# Fitting a minibinder to a surface of loops and strands

The surface this 65-residue helical minibinder covers is made mostly of loops, with a few strand residues alongside. It mixes aromatic rings with polar side chains and backbone groups available for hydrogen bonding. It belongs to our target, a large polyvalent protein associated domain-containing protein, possibly just one domain of it.

Target sequence: MGRITYNTNEEKKMAYISTDEVKEIRKELKETFPNLKFSVKKDHHSSVNVSIVKGDVDFADIFREENNSVDYAQINPYHTEFYGDKKELFEKIVSIIKTAPAKAVNGQAWYNNSDAQIDYFDTAYYISLSVGRWNKPYERSN

Starting binder: QSEEIERIVRLIRRILRRLKRRGLMSKERLRNLKFRAKQQMYEQFPDFDNKYVRMFDDIKDEIDR

Co-folded model of the target and the binder:
Amino acid sequence: MGRITYNTNEEKKMAYISTDEVKEIRKELKETFPNLKFSVKKDHHSSVNVSIVKGDVDFADIFREENNSVDYAQINPYHTEFYGDKKELFEKIVSIIKTAPAKAVNGQAWYNNSDAQIDYFDTAYYISLSVGRWNKPYERSN
Amino acid sequence: QSEEIERIVRLIRRILRRLKRRGLMSKERLRNLKFRAKQQMYEQFPDFDNKYVRMFDDIKDEIDR
Repeated sequence: MGRITYNTNEEKKMAYISTDEVKEIRKELKETFPNLKFSVKKDHHSSVNVSIVKGDVDFADIFREENNSVDYAQINPYHTEFYGDKKELFEKIVSIIKTAPAKAVNGQAWYNNSDAQIDYFDTAYYISLSVGRWNKPYERSN
Repeated sequence: QSEEIERIVRLIRRILRRLKRRGLMSKERLRNLKFRAKQQMYEQFPDFDNKYVRMFDDIKDEIDR
């Protein structure tokens, strides 16, 4: 009766984001949105934490009253459809974050290196997206 | 709906604390598991917002100890 010593596929390699990937994300965000300032930081190499920290965009409709979070909001990166006129903004930001040039295959940049044919998926790194930061709210530049 | 999200977050926090306390996983694997669970909550619940995310993230200090 050795069946208890065997487990399912919990062996997956852990998510990892490199310093080079963070730099590329930061660069592309700055190039795409020169009117916004971003903080892009690793969180223990498994997650990238991206915050919109300053800019000329009005996010008042994102800051929910019941949260009483003055100029700070976490953004769901997997469901952007509920952000009204900010939907496209957040979709583009998430698209940039999911760019993983350091995972290039044969010298070409790519984001998706999963092999769907064999149902193999591994998350490159986890995403935290926010407007403002905890204890440091978003600053309107205009 | 918000009660359901809150109950699930509390359950996940309890499980992570138990795994840490028992020494069954390294800190690195616990962090990865926390991040994966958070992603699953985002995917399952579109309105997974600030207060629930904060409840989820508060366990970070316990894992890092």

All structures and binding changes here come from computer prediction, with nothing measured at the bench. Each round mutates the parent, meaning the best design so far.

## Round 1: Position 42

Changing Y to M at position 42 leaves predicted binding probably indistinguishable from the parent's. At this site in the binder's second helix, methionine keeps the backbone hydrogen bond to target N76 and still lies against N76, P77 and Y78. Tyrosine's hydrogen bond to target Q74 disappears, while binder K60 gains a salt bridge to target D43. The ring seems dispensable, but the parent stays.

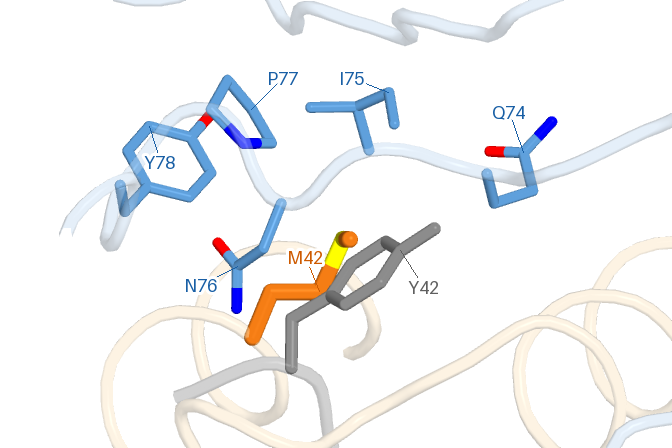
Y to M at position 42, with the old side chain gray, the new one orange, and target residues including Q74, N76 and Y78 blue. Only one of the repeated predictions is pictured each time, with dashes for its possible hydrogen bonds; the description keeps to bonds found in a majority of the models.

## Round 2: Positions 31, 36, 42 and 49

After R to I at position 31, R to E at position 36, Y to M at position 42 and D to N at position 49, predicted affinity stands above the parent's.

In the second helix, R36 simply rests against target Y126. Glutamate keeps that contact, reaches target F121 and hydrogen bonds to target S114, T123 and Y126, whose hydroxyls suit a carboxylate. Binder I31 takes over arginine's contact with target H44, M42 behaves as before, and loop position 49 now grazes target E66 instead of N67.

Elsewhere, binder Q39 gains a hydrogen bond to target T123, binder K60 engages target D43 and H44, and binder F35 leaves target S46. No single mutation can claim the improvement, and all four carry forward.

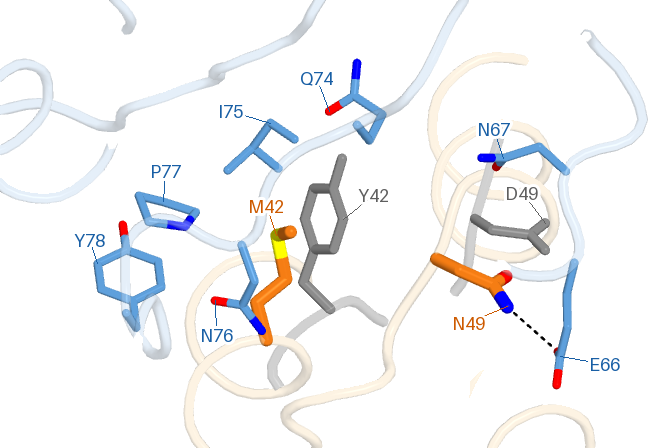
Y to M at position 42 and D to N at position 49, with target E66, N67, Q74, N76 and Y78.

## Round 3: Position 32

With N to D at position 32, the prediction is that the binder plausibly binds worse. Both side chains touch target M14 and hydrogen bond to S46, but binder R29, F35 and K60 lose contact with target M14, D43 and H44, respectively. A negative charge may be unwelcome on this part of the second helix, and asparagine stays.

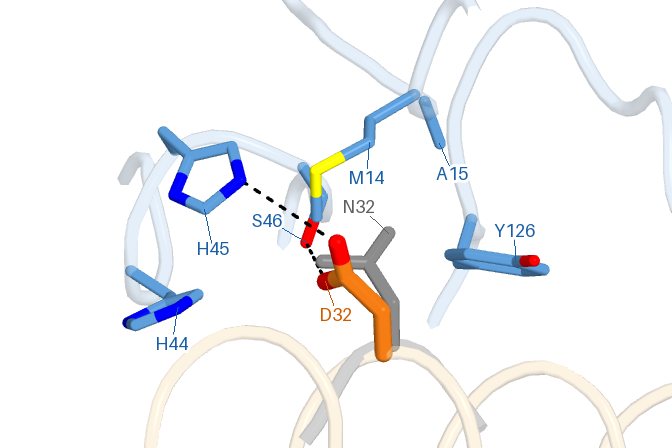
N to D at position 32, with target M14, H44 and S46.

## Round 4: Position 46

P to S at position 46 probably makes no difference to modelled binding. Serine sits against target H79 and F82 as proline does, though this loop position loses its backbone hydrogen bond to target N76. Binder F35 regains target S46, perhaps compensating. The parent is unchanged.

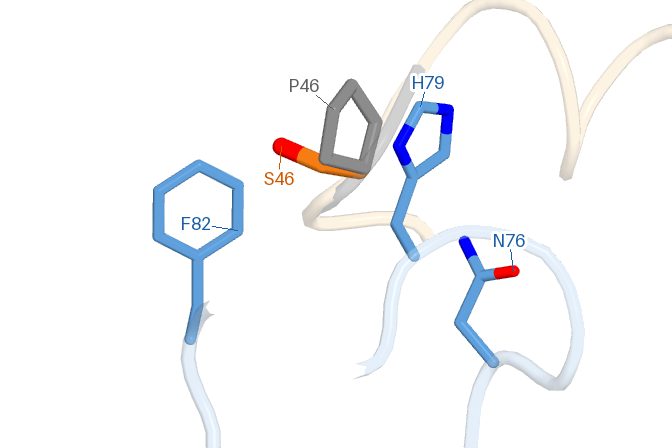
P to S at position 46, with target N76, H79 and F82.

## Round 5: Positions 19, 24, 25 and 36

After L to M at position 19, L to Y at position 24, M to W at position 25 and E to R at position 36, computed affinity is level with the parent's. The first three positions make no lasting target contact either way. Arginine keeps the packing against target F121 and Y126 but gives up glutamate's hydrogen bonds, which cautions against crediting those bonds alone for round 2. None of these mutations is kept.

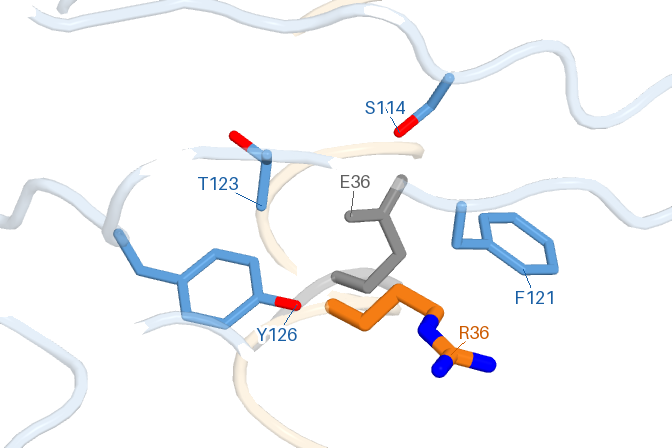
E to R at position 36, with target S114, F121, T123 and Y126.

## Round 6: Positions 31, 39, 40 and 53

With I to N at position 31, Q to F at position 39, Q to I at position 40 and V to Q at position 53, the binder is expected to bind far worse.

Midway along the second helix, F39 touches more of the target but cannot make glutamine's hydrogen bonds to target Y78 and T123. Binder I40 settles against target A116 and F121, while binder E36 loses its bonds to target S114 and T123. Binder N31 adds a hydrogen bond to target H44, and binder Q53 stays against target Q74. Covering polar groups with hydrophobic side chains may be the cost, though the mutations are not separated. All are dropped.

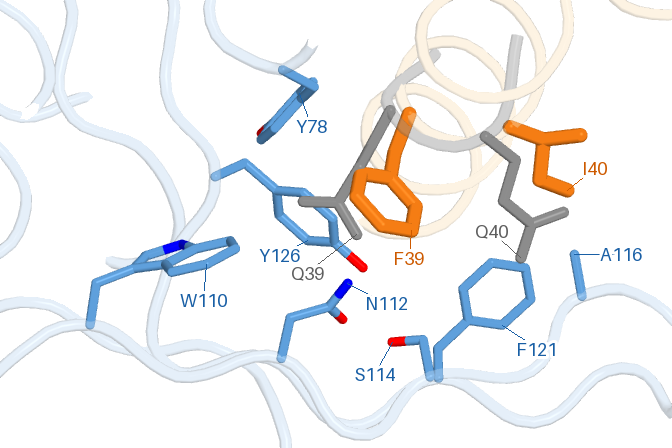
Q to F at position 39 and Q to I at position 40, with target Y78, N112, S114, A116, F121 and Y126.

## Round 7: Position 40

Q to K at position 40 gives predicted binding that is probably no different from the parent's. Glutamine only brushes target A116 and F121, and lysine only brushes target N112, S114 and A116. So marginal a contact may leave little to gain or lose. Glutamine stays.

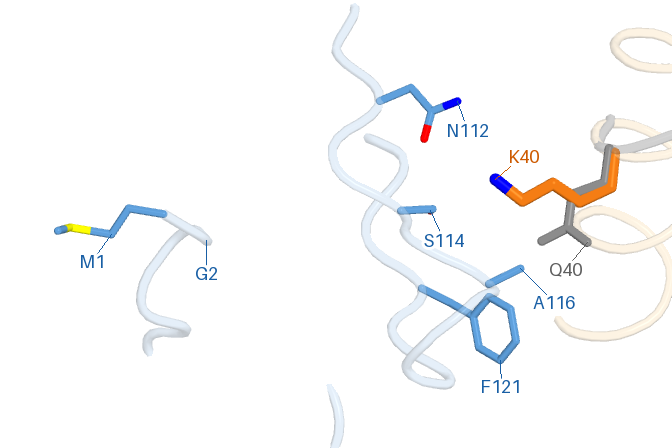
Q to K at position 40, with target N112, S114, A116 and F121.

## Round 8: Position 28

Modelled affinity after E to M at position 28 stands level with the parent's. Early in the second helix, the flexible, nonpolar methionine keeps the contact with target M14 and adds target H44. The extra packing brings no evident benefit, so the mutation is set aside.

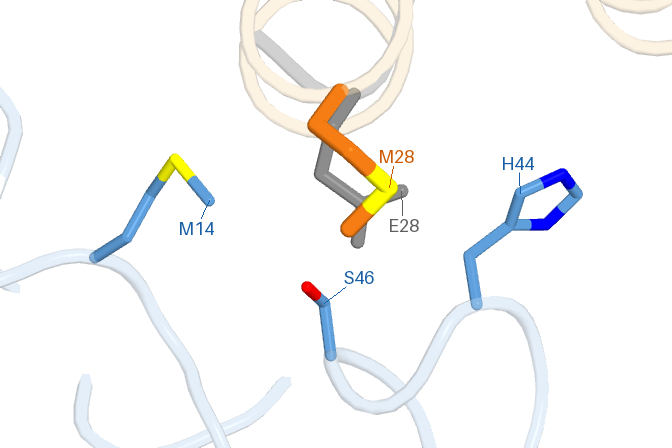
E to M at position 28, with target M14, H44 and S46.

## Round 9: Positions 24, 33, 35 and 50

With L to V at position 24, L to Q at position 33, F to V at position 35 and N to H at position 50, predicted binding is far weaker.

The binder's F35 ring spans target D43, S47 and Y126, whereas the smaller valine reaches only Y126. Position 33 loses target F121, and position 24 remains off the interface. In the third helix, H50 keeps the hydrogen bond to the backbone of target Q74, loses the one to Y72 and picks up E66. Binder F45 also loses its backbone bond to target N76. Uncovering the strands is a plausible cause, but the other mutations could share the blame. The parent stays.

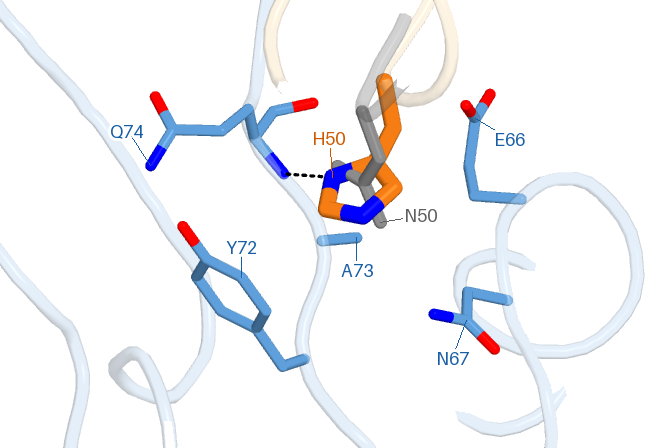
N to H at position 50, with target E66, Y72, A73 and Q74.

## Round 10: Position 19

L to F at position 19 probably leaves computed binding where it is. Neither side chain makes steady target contact from the first helix, so the larger ring appears to have nothing to grip. Leucine stays.

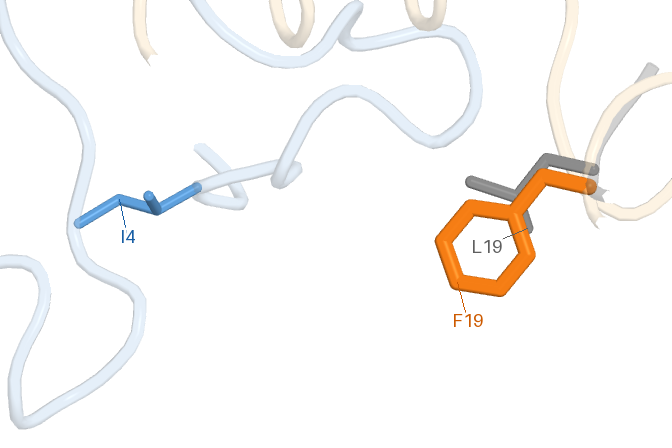
L to F at position 19, with target I4.

## Round 11: Position 47

Predicted affinity after D to F at position 47 rises above the parent's. In the loop between the second and third helices, aspartate has no stable target partner, while phenylalanine lies against target F82. Pairing these rings probably buries nonpolar surface that a carboxylate cannot cover well. Although binder E28 slips away from target M14, this design becomes the parent.

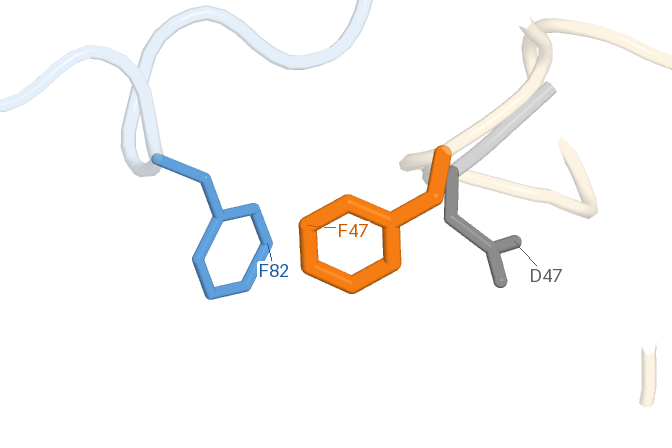
D to F at position 47, with target F82.

## Round 12: Position 32

With N to D at position 32 in the new parent, modelling suggests plausibly weaker binding. Aspartate keeps the contact with target M14 and even adds a hydrogen bond to S46, so the contacts do not explain the decline. Together with round 3, this hints that the charge itself is unfavorable. Asparagine stays.

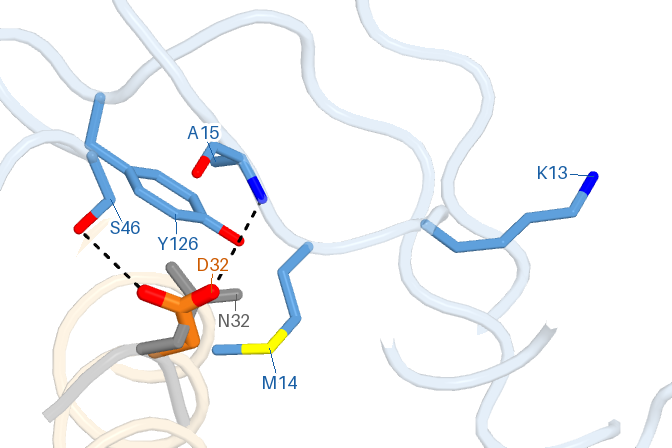
N to D at position 32, with target K13, M14 and S46.

## Round 13: Position 42

M to I at position 42 is probably neutral for predicted binding. Isoleucine preserves the backbone bond to target N76 and the packing against N76 and Y78, though binder F45 loses its own bond to N76. The site seems to accept several bulky, largely nonpolar shapes. Methionine remains.

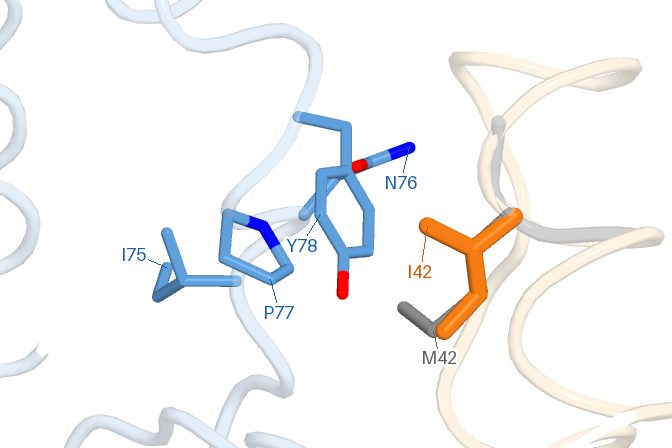
M to I at position 42, with target N76, P77 and Y78.

## Round 14: Position 28

Computed affinity after E to D at position 28 matches the parent's. Both acids merely graze target M14, so shortening the side chain presumably sacrifices little. The parent keeps glutamate.

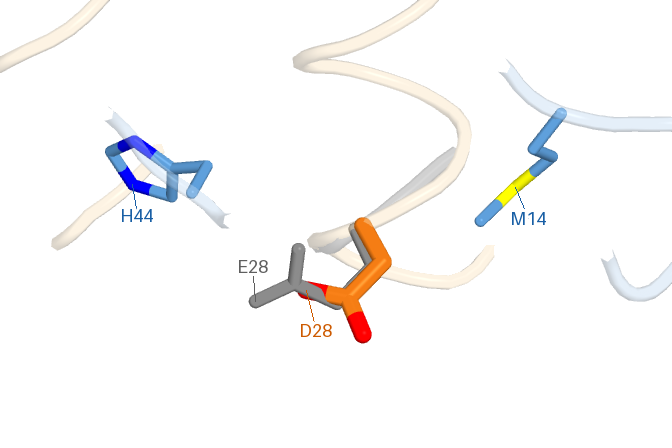
E to D at position 28, with target M14 and H44.

## Round 15: Position 28

With E to M at position 28 in the current parent, the binder is expected to bind about the same. Methionine turns a glancing contact with target M14 into firmer packing. As in round 8, that seems to matter little, and the mutation is not kept.

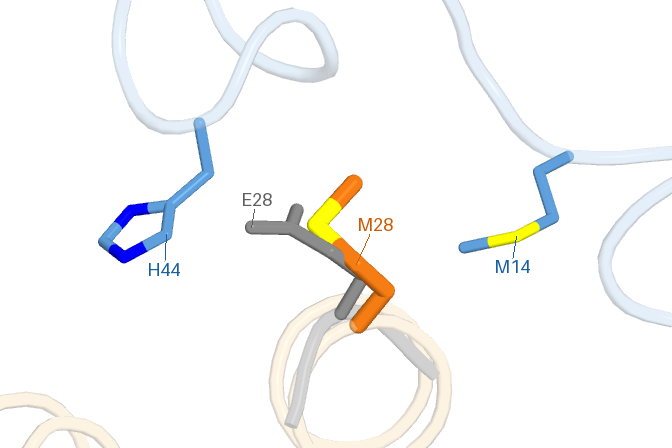
E to M at position 28, with target M14 and H44.

## Round 16: Position 31

I to A at position 31 probably loosens binding, according to the prediction. Alanine still touches target H44, but binder K60 loses its salt bridge to target D43, and binder F45 its backbone bond to target N76. Isoleucine's bulk may help seat the binder so that those contacts can form. It stays in the parent.

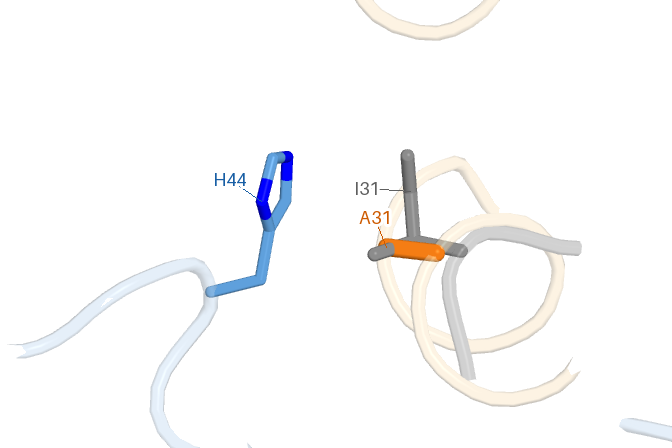
I to A at position 31, with target H44.

## Round 17: Position 54

Modelled affinity after R to D at position 54 is on a par with the parent's. This third-helix position trades packing against target W134 for a hydrogen bond to target Y72, and binder N50 gains contact with target A73. The changes may offset one another, and arginine stays.

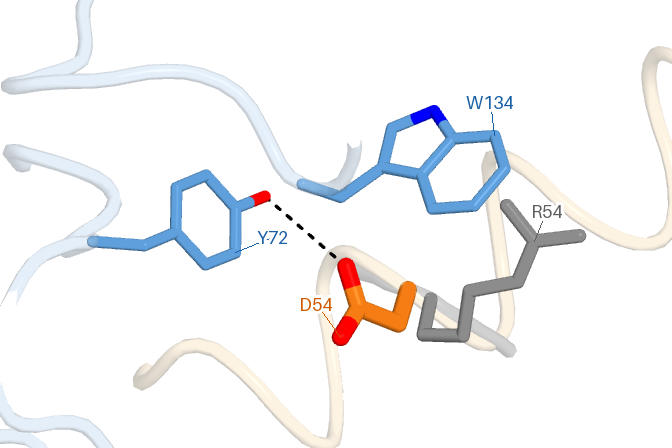
R to D at position 54, with target Y72 and W134.

## The best design

The best design comes from round 11 and is predicted to bind far better than the start, with a confidently modelled interface. It carries I31, E36, M42 and N49 from round 2, plus F47.

Final binder: QSEEIERIVRLIRRILRRLKRRGLMSKERLINLKFEAKQQMMEQFPFFNNKYVRMFDDIKDEIDR

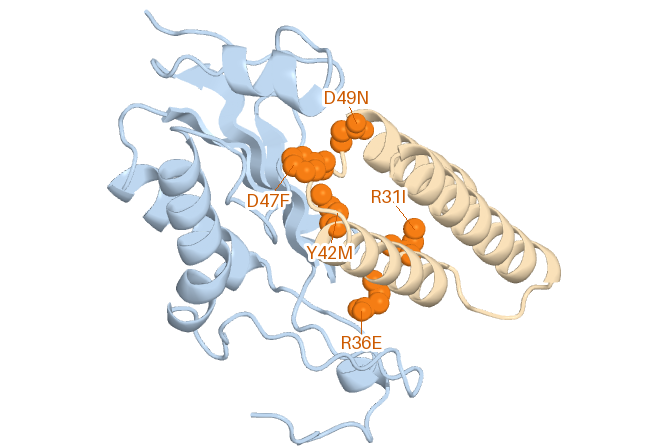
The final complex, with the target pale blue, the binder pale orange and side chains that differ from the start as orange spheres.

## What this target wants

The predictions favor an aromatic ring at binder position 47 against target F82, the only gain traced to a single mutation. They also favor isoleucine over alanine at position 31, beside target H44, and neutral asparagine over aspartate at position 32, beside target M14.

The second helix carries much of the interface. Binder F35 covers the target's strands, while binder E36 and Q39 meet the hydroxyl-rich patch around target T123, although no round tests these three individually. Position 42 accepts tyrosine, methionine or isoleucine against target N76 and Y78. From the third helix, binder N50 bonds to the backbone of target Y72 and Q74, and binder K60 pairs with target D43.

The single mutations tried at positions 19, 28, 40, 46 and 54 change little. The predictions argue most strongly against the combinations that put hydrophobic residues at positions 39 and 40, or that shrink F35 while replacing L33 and N50. Overall, they favor a binder that covers the target's exposed rings while leaving its polar groups with hydrogen-bonding partners.